Designing a minibinder against a bacterial NADPH:quinone reductase

The target is a bacterial NADPH:quinone reductase: MRAVIINEYGDKNVLVEQELPKPEIKPNQVLVEVYATSVNPIDWKLRAGYLKQMLDWSFPIILGWDVAGKIVEIGSEVKNYQVGDEIFARPDTTAAGTYAEFTAVDEELLAKKPSNLTFEEAASIPLAGLTAWQCLVDNTKVKKGDKVLIQAGAGGVGSMAIQMAKHLGAYVATTASEKNEAYVKELGADEFINYRTQQFEDELSDYDAVIDTMGGDILNKSFQVLKPGGRLVTIAGQPDEALAEKHQVTASSYWLTPDGKQLSELGELLEKGTLKPQVGHVFDFSEEALQEAHELSETHHAKGKIVIKVK

The starting binder is a 65-residue miniprotein: MKELKKGFMHQVLSDGPIDPEAYVEFLERNGLDDKYILKALLKIKDPEEFATAASKAVLAYEKSQ

Predicted complex (target, then binder):
């Protein structure tokens, strides 16, 4: 099979095309013919070797942990899927990722692809969609009438989080650049803060929840936005415990749990049109295209999701 | 111990850039409080070099426990 792999850690130029054997599947797995994958910040961070001391991976490494495609083989213990099924998934983070023509996926992580989505659209959802949903529903427990601040509303997680928070009945503020004002308002944002010309911590008060994707100084300033009893989640660092105590806020760092059942629930919302995929960039499947896609991801300014069309 | 390794992995897997100051404070709060090691980590400006050095410090600390 064709794959885009790394044989060493480094910058985007370590991404090279290589011919590899198809993956073998375990009894509880399916073999997926990859139609699309997507690029997430974890992809270039692991390419750069940020976790090389903690991972026992051997080269070549296939990156990518978002997939939409067709099942072409099932393991002996697979019960709920069959060959020819169209699926999407956030596979477990392994060295046999989704930058390839085929990938193995555990049955429990699968969901049926919504029939109204393209494979490109479906591949944009699993990681960012589950992250946004778990932050809003499982962590901060946003409910109807809550005021929610979503940092970086034009990003992959942010654009899903705006729509999900509106679906939950929240009042939504978001931060973005001026060029993205119309975009985030179209997603359903009730209030827009231009992060280049405004101080969101001076403009916003008495919020119920913050979804932070930026970390650092922005994360620390986000406590000022919350009322006592408010909830803060970050996917981009560690909350300051002294600030959380000072503001009487429940704050946590969060990383998504891959979950086929939750992904199936998101699939239902996508099929109804309650949530709309936010594909901002589409690249072909080649080493040059993946290098360009990683370069764009590393800017932290990609609009929506970066998708790779494999087939 | 488990919390220190888990917290480091969360920091690396996050969508944002690595924040060395926040992570060094996290390490200190969780028992890796060697001021020489923490000061050395804060001098690293390259994010990849920081992630590598911090990983080694966390793993060495876990083995010493």
């Amino acid at each position: 099979m064709r794959a885009v792999i790394i044989n060493e850690y480094g910058d985007k130029n370590v991404l090279v095309e290589q011919e590899l054997p198809k993956p073998e599947i375990k009894p509880n797995q399916v073999l997926v013919e990859v139609y699309a994958t997507s690029v997430n910040p974890i992809d270039w961070k692991l390419r750069a070797g940020y976790l090389k001391q903690m991972l026992d991976w051997s080269f070549p490494i296939i990156l990518g942990w978002d997939v939409a495609g067709k099942i072409v083989e099932i393991g002996s213990e697979v019960k709920n899927y069959q060959v020819g099924d169209e699926i999407f998934a956030r596979p477990d983070t392994t060295a046999a990722g989704t930058y390839a023509e085929f990938t193995a996926v555990d049955e429990e992580l699968l969901a049926k692809k919504p029939s109204n989505l393209t494979f490109e659209e479906a591949a944009s959802i699993p990681l960012a969609g589950l992250t946004a949903w778990q932050c809003l529903v499982d962590n901060t427990k946003v409910k109807k009438g809550d005021k929610v601040l979503i940092q970086a509303g034009a990003g992959g997680v942010g654009s899903m989080a705006i729509q999900m928070a509106k679906h939950l009945g929240a009042y939504v503020a978001t931060t973005a650049s001026e060029k993205n004002e119309a975009y985030v308002k179209e997603l359903g944002a009730d209030e827009f803060i231009n992060y280049r010309t405004q101080q969101f911590e001076d403009e916003l008060s008495d919020y119920d929840a913050v979804i932070d994707t930026m970390g650092g100084d922005i994360l620390n300033k986000s406590f000022q936005v919350l009322k006592p009893g408010g909830r803060l989640v970050t996917i981009a660092g560690q909350p300051d415990e002294a600030l959380a105590e000072k503001h009487q806020v429940t704050a946590s760092s969060y990383w998504l749990t891959p979950d086929g059942k939750q992904l199936s629930e998101l699939g239902e919302l996508l099929e109804k049109g309650t949530l709309k995929p936010q594909v901002g960039h589409v690249f072909d499947f080649s080493e040059e295209a993946l290098q360009e896609a990683h370069e764009l991801s590393e800017t932290h300014h990609a609009k929506g999701k970066i998708v790779i069309k494999v087939k | 111990m488990k919390e220190l390794k888990k917290g480091f992995m969360h920091q690396v897997l996050s969508d944002g850039p690595i924040d060395p100051e926040a992570y060094v404070e996290f390490l200190e709060r969780n028992g890796l409080d060697d001021k020489y090691i923490l000061k050395a980590l804060l001098k690293i400006k390259d994010p990849e070099e920081f992630a590598t050095a911090a990983s080694k410090a966390v793993l060495a600390y876990e083995k010493s426990q």

The site spans two regions of the target: a largely helical stretch from Asn40 to Leu55, and a loop from Ile235 to Asp240 with nearby Glu241, Ser253 and Trp255. All structures and outcomes here are a model's predictions, plausible but untested by experiment. Each design is compared with the baseline, the best design so far. The starting binder is the first baseline, and the model cannot place it reliably on the target.

Problem: Leu13, in the binder's first helix, has no dependable contacts. What does Leu13Tyr, which introduces an aromatic ring and a hydroxyl, do?

Solution: The design ranks lower and the change is dropped. Its placement remains uncertain, so no contacts explain the result.

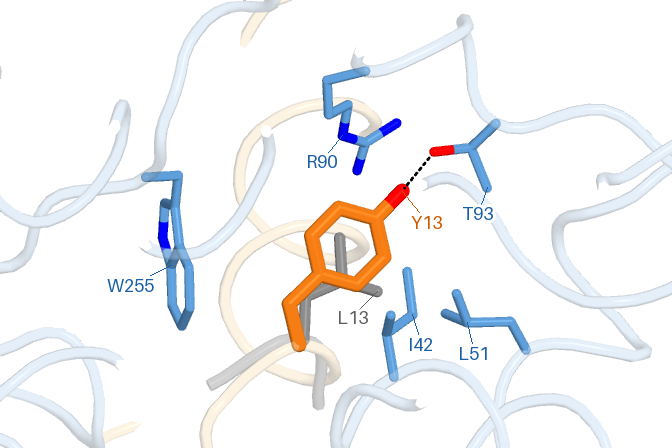
Leu13Tyr with target Ile42, Leu51 and Trp255; the old side chain is gray, the new one orange and the target's residues blue. These views use one predicted model apiece and draw its polar contacts as dashes; the text counts only contacts that most of the models share.

Problem: Ser55 is a small polar residue in the binder's fourth helix, with no established partner. How does Ser55Met fare?

Solution: Predicted binding is weaker, and serine stays. The longer, more hydrophobic side chain brings no settled binding position.

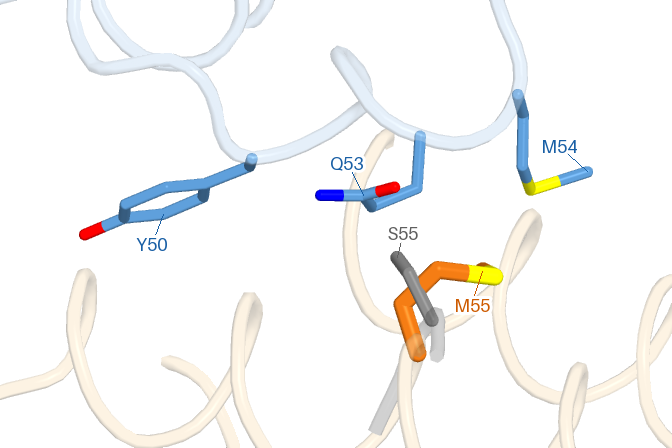
Ser55Met with target Tyr50, Gln53 and Met54.

Problem: Leu59, a turn further along that helix, also lacks a defined contact. What follows from Leu59Trp?

Solution: It ranks lower, leaving the baseline in place. Tryptophan offers a broad surface to bury, but the binder still has no reliable position.

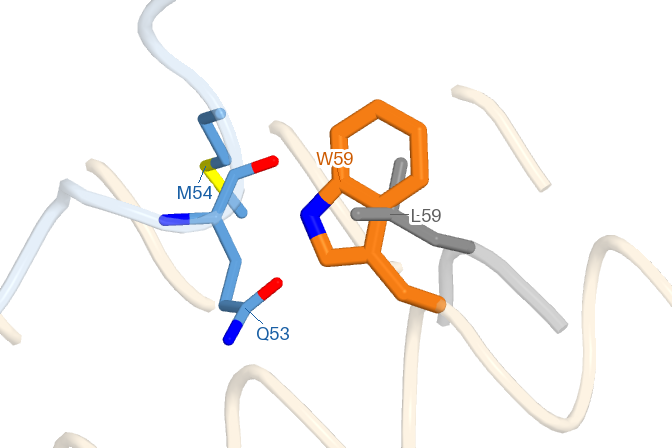
Leu59Trp with target Gln53 and Met54.

Problem: Lys5, in the binder's first helix, has no known partner yet. What is the effect of Lys5Met, which removes the charge but keeps a long side chain?

Solution: The change is set aside because predicted binding is weaker. With neither version docked convincingly, the cause is unclear.

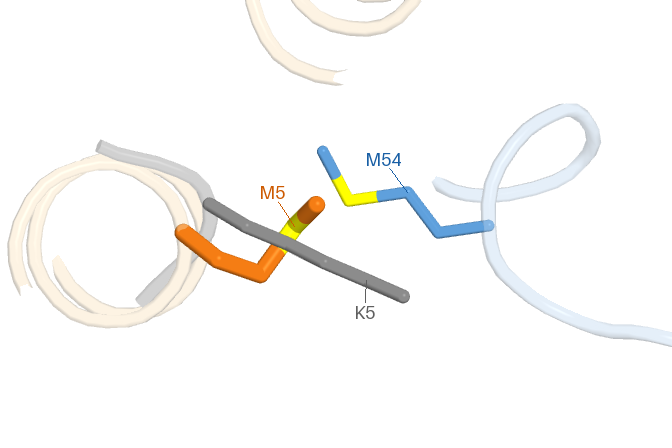
Lys5Met with target Met54.

Problem: Ser14 lies in the loop after the binder's first helix, without defined contacts. What happens with Ser14Tyr?

Solution: This design ranks higher and becomes the baseline. The binder now takes a well-defined position. Tyr14 rests against target Ile235, Ala236, Gly237, Ser253 and Trp255, and its backbone hydrogen-bonds to target Lys45. Linking the two regions of the site may be what settles the binder.

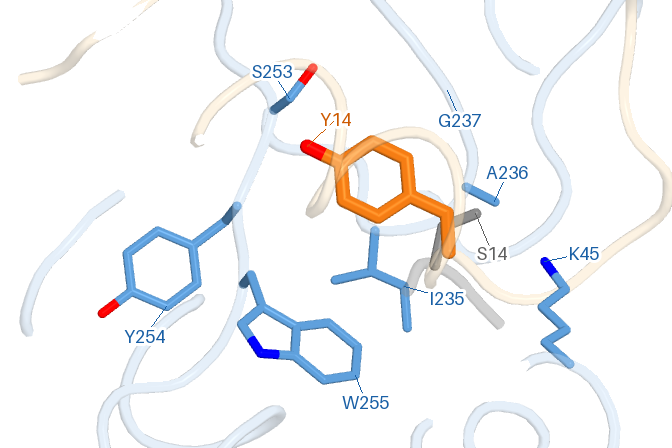
Ser14Tyr with target Lys45, Ile235, Ala236, Gly237, Ser253 and Trp255.

Problem: Phe26, in the binder's second helix, lies against target Gln238. How does the polar replacement Phe26Gln compare?

Solution: Predicted binding is much weaker, so phenylalanine stays. The model can no longer place the binder. The ring probably supplies a flat surface for Gln238, and may also support the binder's own core.

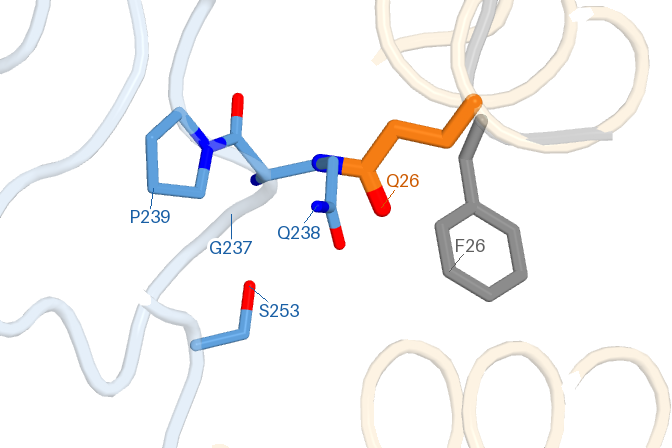
Phe26Gln, overlaid on the earlier design's pose, with target Gly237, Gln238 and Pro239.

Problem: Pro17, in the binder's loop, makes no consistent contact with the target. What does Pro17Val do?

Solution: It ranks far lower and is discarded, with the binding position lost. Contacts do not explain this. Proline restricts backbone rotation, so it may hold the neighboring loop residues in shape.

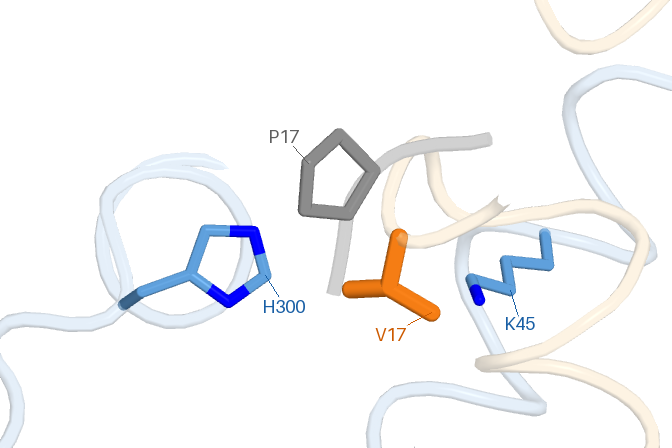
Pro17Val, overlaid on the earlier design's pose, with target Lys45 and His300.

Problem: Binder Tyr14 touches target Ile235 through Gly237, Ser253 and Trp255, and bonds to target Lys45 through its backbone. What comes of removing the side chain with Tyr14Gly?

Solution: Predicted binding is stronger, and Gly14 enters the baseline. The ring's contacts vanish, but the backbone bond to Lys45 survives. Binder Gln11 gains hydrogen bonds to target Ser253 and the Gly237 backbone, while binder Leu59 loses touch with target Met54. Small size alone cannot be the reason, since serine did worse than tyrosine. Glycine may allow a backbone shape that is harder for either to adopt.

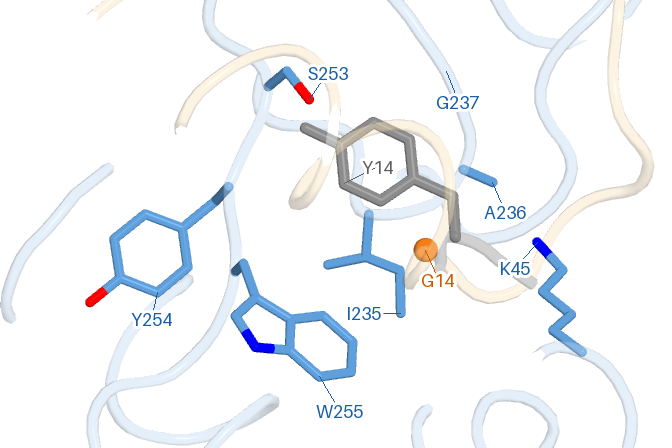
Tyr14Gly with target Lys45, Ile235, Ala236, Gly237, Ser253 and Trp255.

Problem: Binder Lys5 now leans on target Met54. How does the shorter, neutral side chain of Lys5Gln fare?

Solution: The design ranks lower, and lysine is retained. Gln5 only grazes Met54, and the helix's other contacts shift. Binder Met9 leaves Met54, and binder Gln11 loses hydrogen bonds to target Gln238 and the Gly237 backbone. Binder Phe8 gains contact with target Leu51, and binder His10 touches and hydrogen-bonds to target Ser253. Lysine may seat the helix better through both length and charge, since the long but neutral methionine also ranked lower earlier.

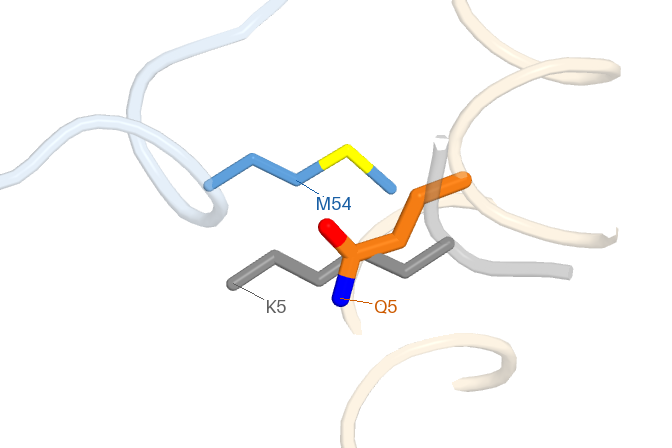
Lys5Gln with target Met54.

Problem: Arg29, in the binder's second helix, touches target Gln238 and Glu241 and forms a salt bridge with the latter. What is the result of Arg29His?

Solution: The design falls far below the baseline and is not kept. No dependable binding position remains. Histidine is shorter and mostly uncharged at neutral pH, so it probably cannot sustain the salt bridge.

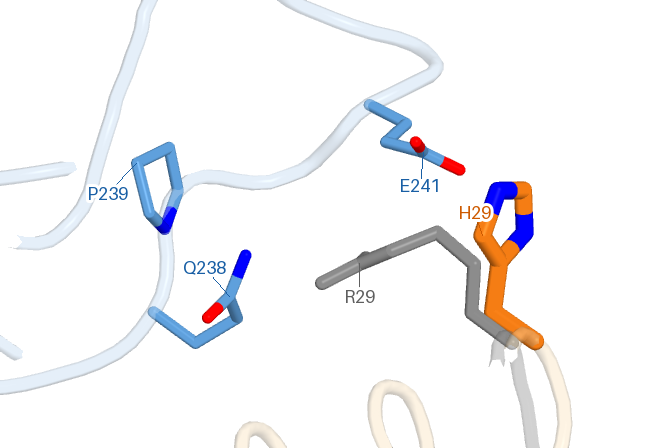
Arg29His, overlaid on the earlier design's pose, with target Gln238, Pro239 and Glu241.

Problem: Gln11, in the binder's first helix, sits against target Gly237 and Gln238. It hydrogen-bonds to their backbones and to the side chains of target Gln238 and Ser253. What does the nonpolar swap Gln11Leu do?

Solution: It ranks higher, and Leu11 is carried forward. Leucine keeps the close fit against Gly237 and Gln238 without the hydrogen bonds. Those bonds may have barely repaid the cost of stripping water from glutamine, whereas leucine is easily buried and favors a helix.

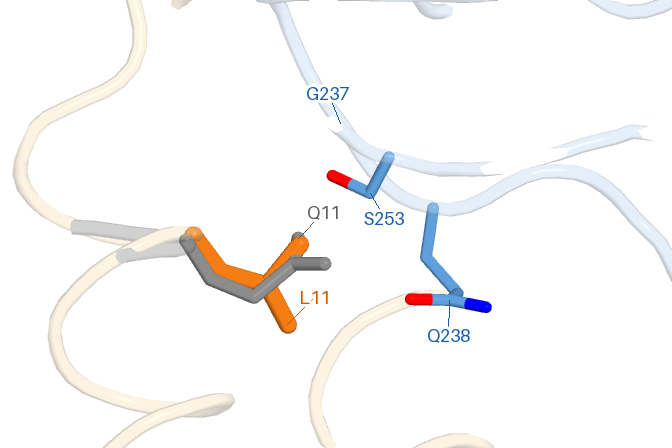
Gln11Leu with target Gly237, Gln238 and Ser253.

Problem: Asp15, in the binder's loop, touches target Pro41 and Ile235 and forms a backbone-to-backbone hydrogen bond with Ile235. How does Asp15Tyr compare?

Solution: Predicted binding is stronger, making this the new baseline. Tyr15 keeps those interactions and also reaches target Val157. An aromatic ring likely suits these nonpolar neighbors better than a charged carboxylate does.

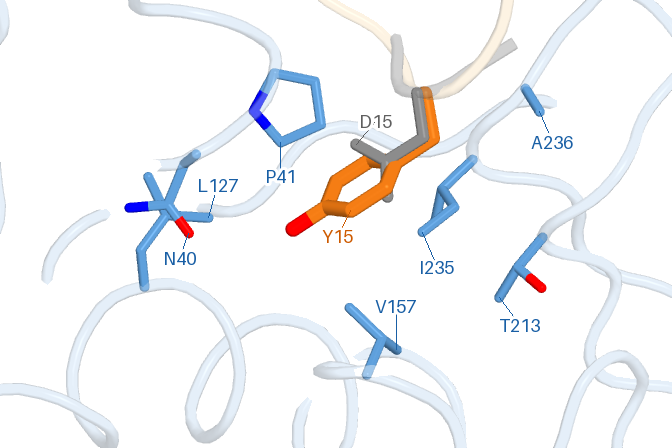
Asp15Tyr with target Pro41, Val157 and Ile235.

Problem: Pro47, near the start of the binder's fourth helix, rests on target Tyr50. What happens with Pro47Lys?

Solution: Proline stays, as the design ranks lower. Lys47 still touches Tyr50, so the contacts offer no clear explanation. Proline's rigid ring may fit the aromatic face better or help start the helix.

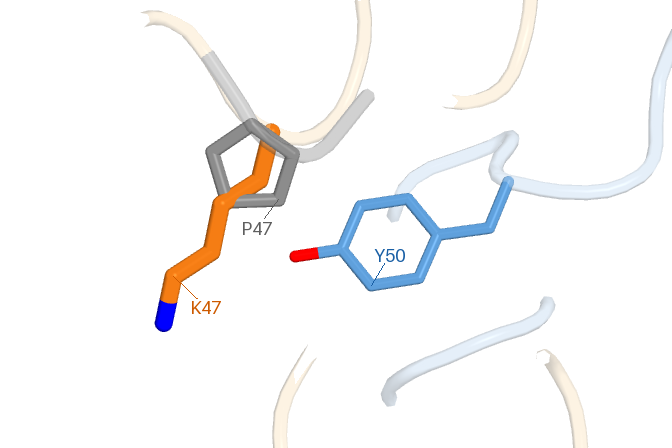
Pro47Lys with target Tyr50.

Problem: Val12, in the binder's first helix, nestles against target Tyr50 and Leu51, and its backbone hydrogen-bonds to target Lys45. What is the effect of adding a negative charge with Val12Asp?

Solution: Predicted binding is far weaker, and the change is rejected. The binder loses its defined position. Although Lys45 is positive, that bond uses the binder's backbone, and the aspartate side chain would probably be buried against a hydrophobic patch.

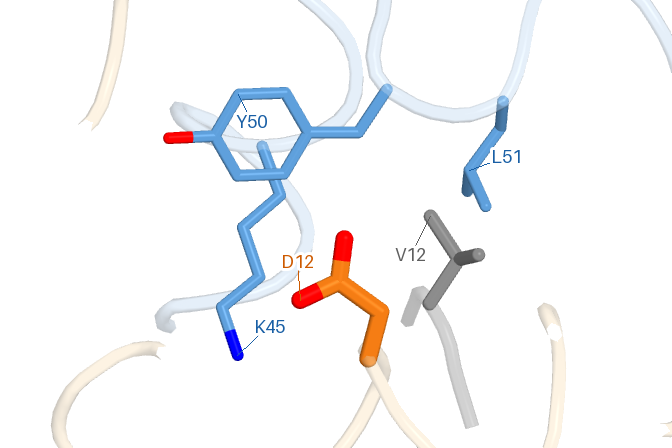
Val12Asp with target Lys45, Tyr50 and Leu51.

The best design overall carries Gln11Leu, Ser14Gly (reached by way of tyrosine) and Asp15Tyr. It ranks far higher than the start, and its interface is predicted with confidence: MKELKKGFMHLVLGYGPIDPEAYVEFLERNGLDDKYILKALLKIKDPEEFATAASKAVLAYEKSQ

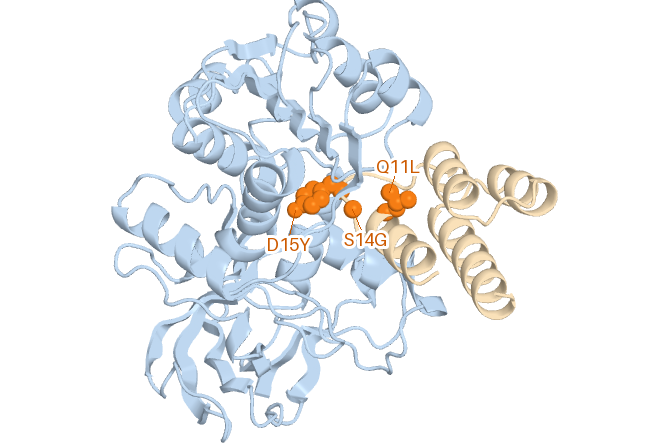
The whole final complex, with the target pale blue, the binder pale orange and the side chains that differ from the start as orange spheres.

The predictions favor an interface centered on the binder's first helix and the following loop. They prefer nonpolar side chains along that helix: Leu11 on target Gly237 and Gln238, Val12 on target Tyr50 and Leu51, and Leu13 among target Ile42, Leu46, Leu51 and Trp255. In the loop they favor glycine at 14, an aromatic residue at 15 against target Pro41, Val157 and Ile235, and proline at 17. The backbones of binder residues 12, 14 and 16 hydrogen-bond to target Lys45.

Around this center, the predictions favor binder Phe26 against target Gln238 and the long, positive Arg29 opposite target Glu241. They also prefer binder Lys5 beside target Met54 and binder Pro47 on target Tyr50. The rest of the fourth helix covers target Tyr50 and Lys52 through Met54, with a salt bridge from binder Glu48 to target Lys52.

The predictions argue against aspartate at binder positions 12 and 15, a polar replacement for Phe26, a shorter neutral residue at 29, and giving up either Pro17 or Pro47. Added bulk at 13, 55 and 59 did not help, though it was tried only before the binder had a defined position.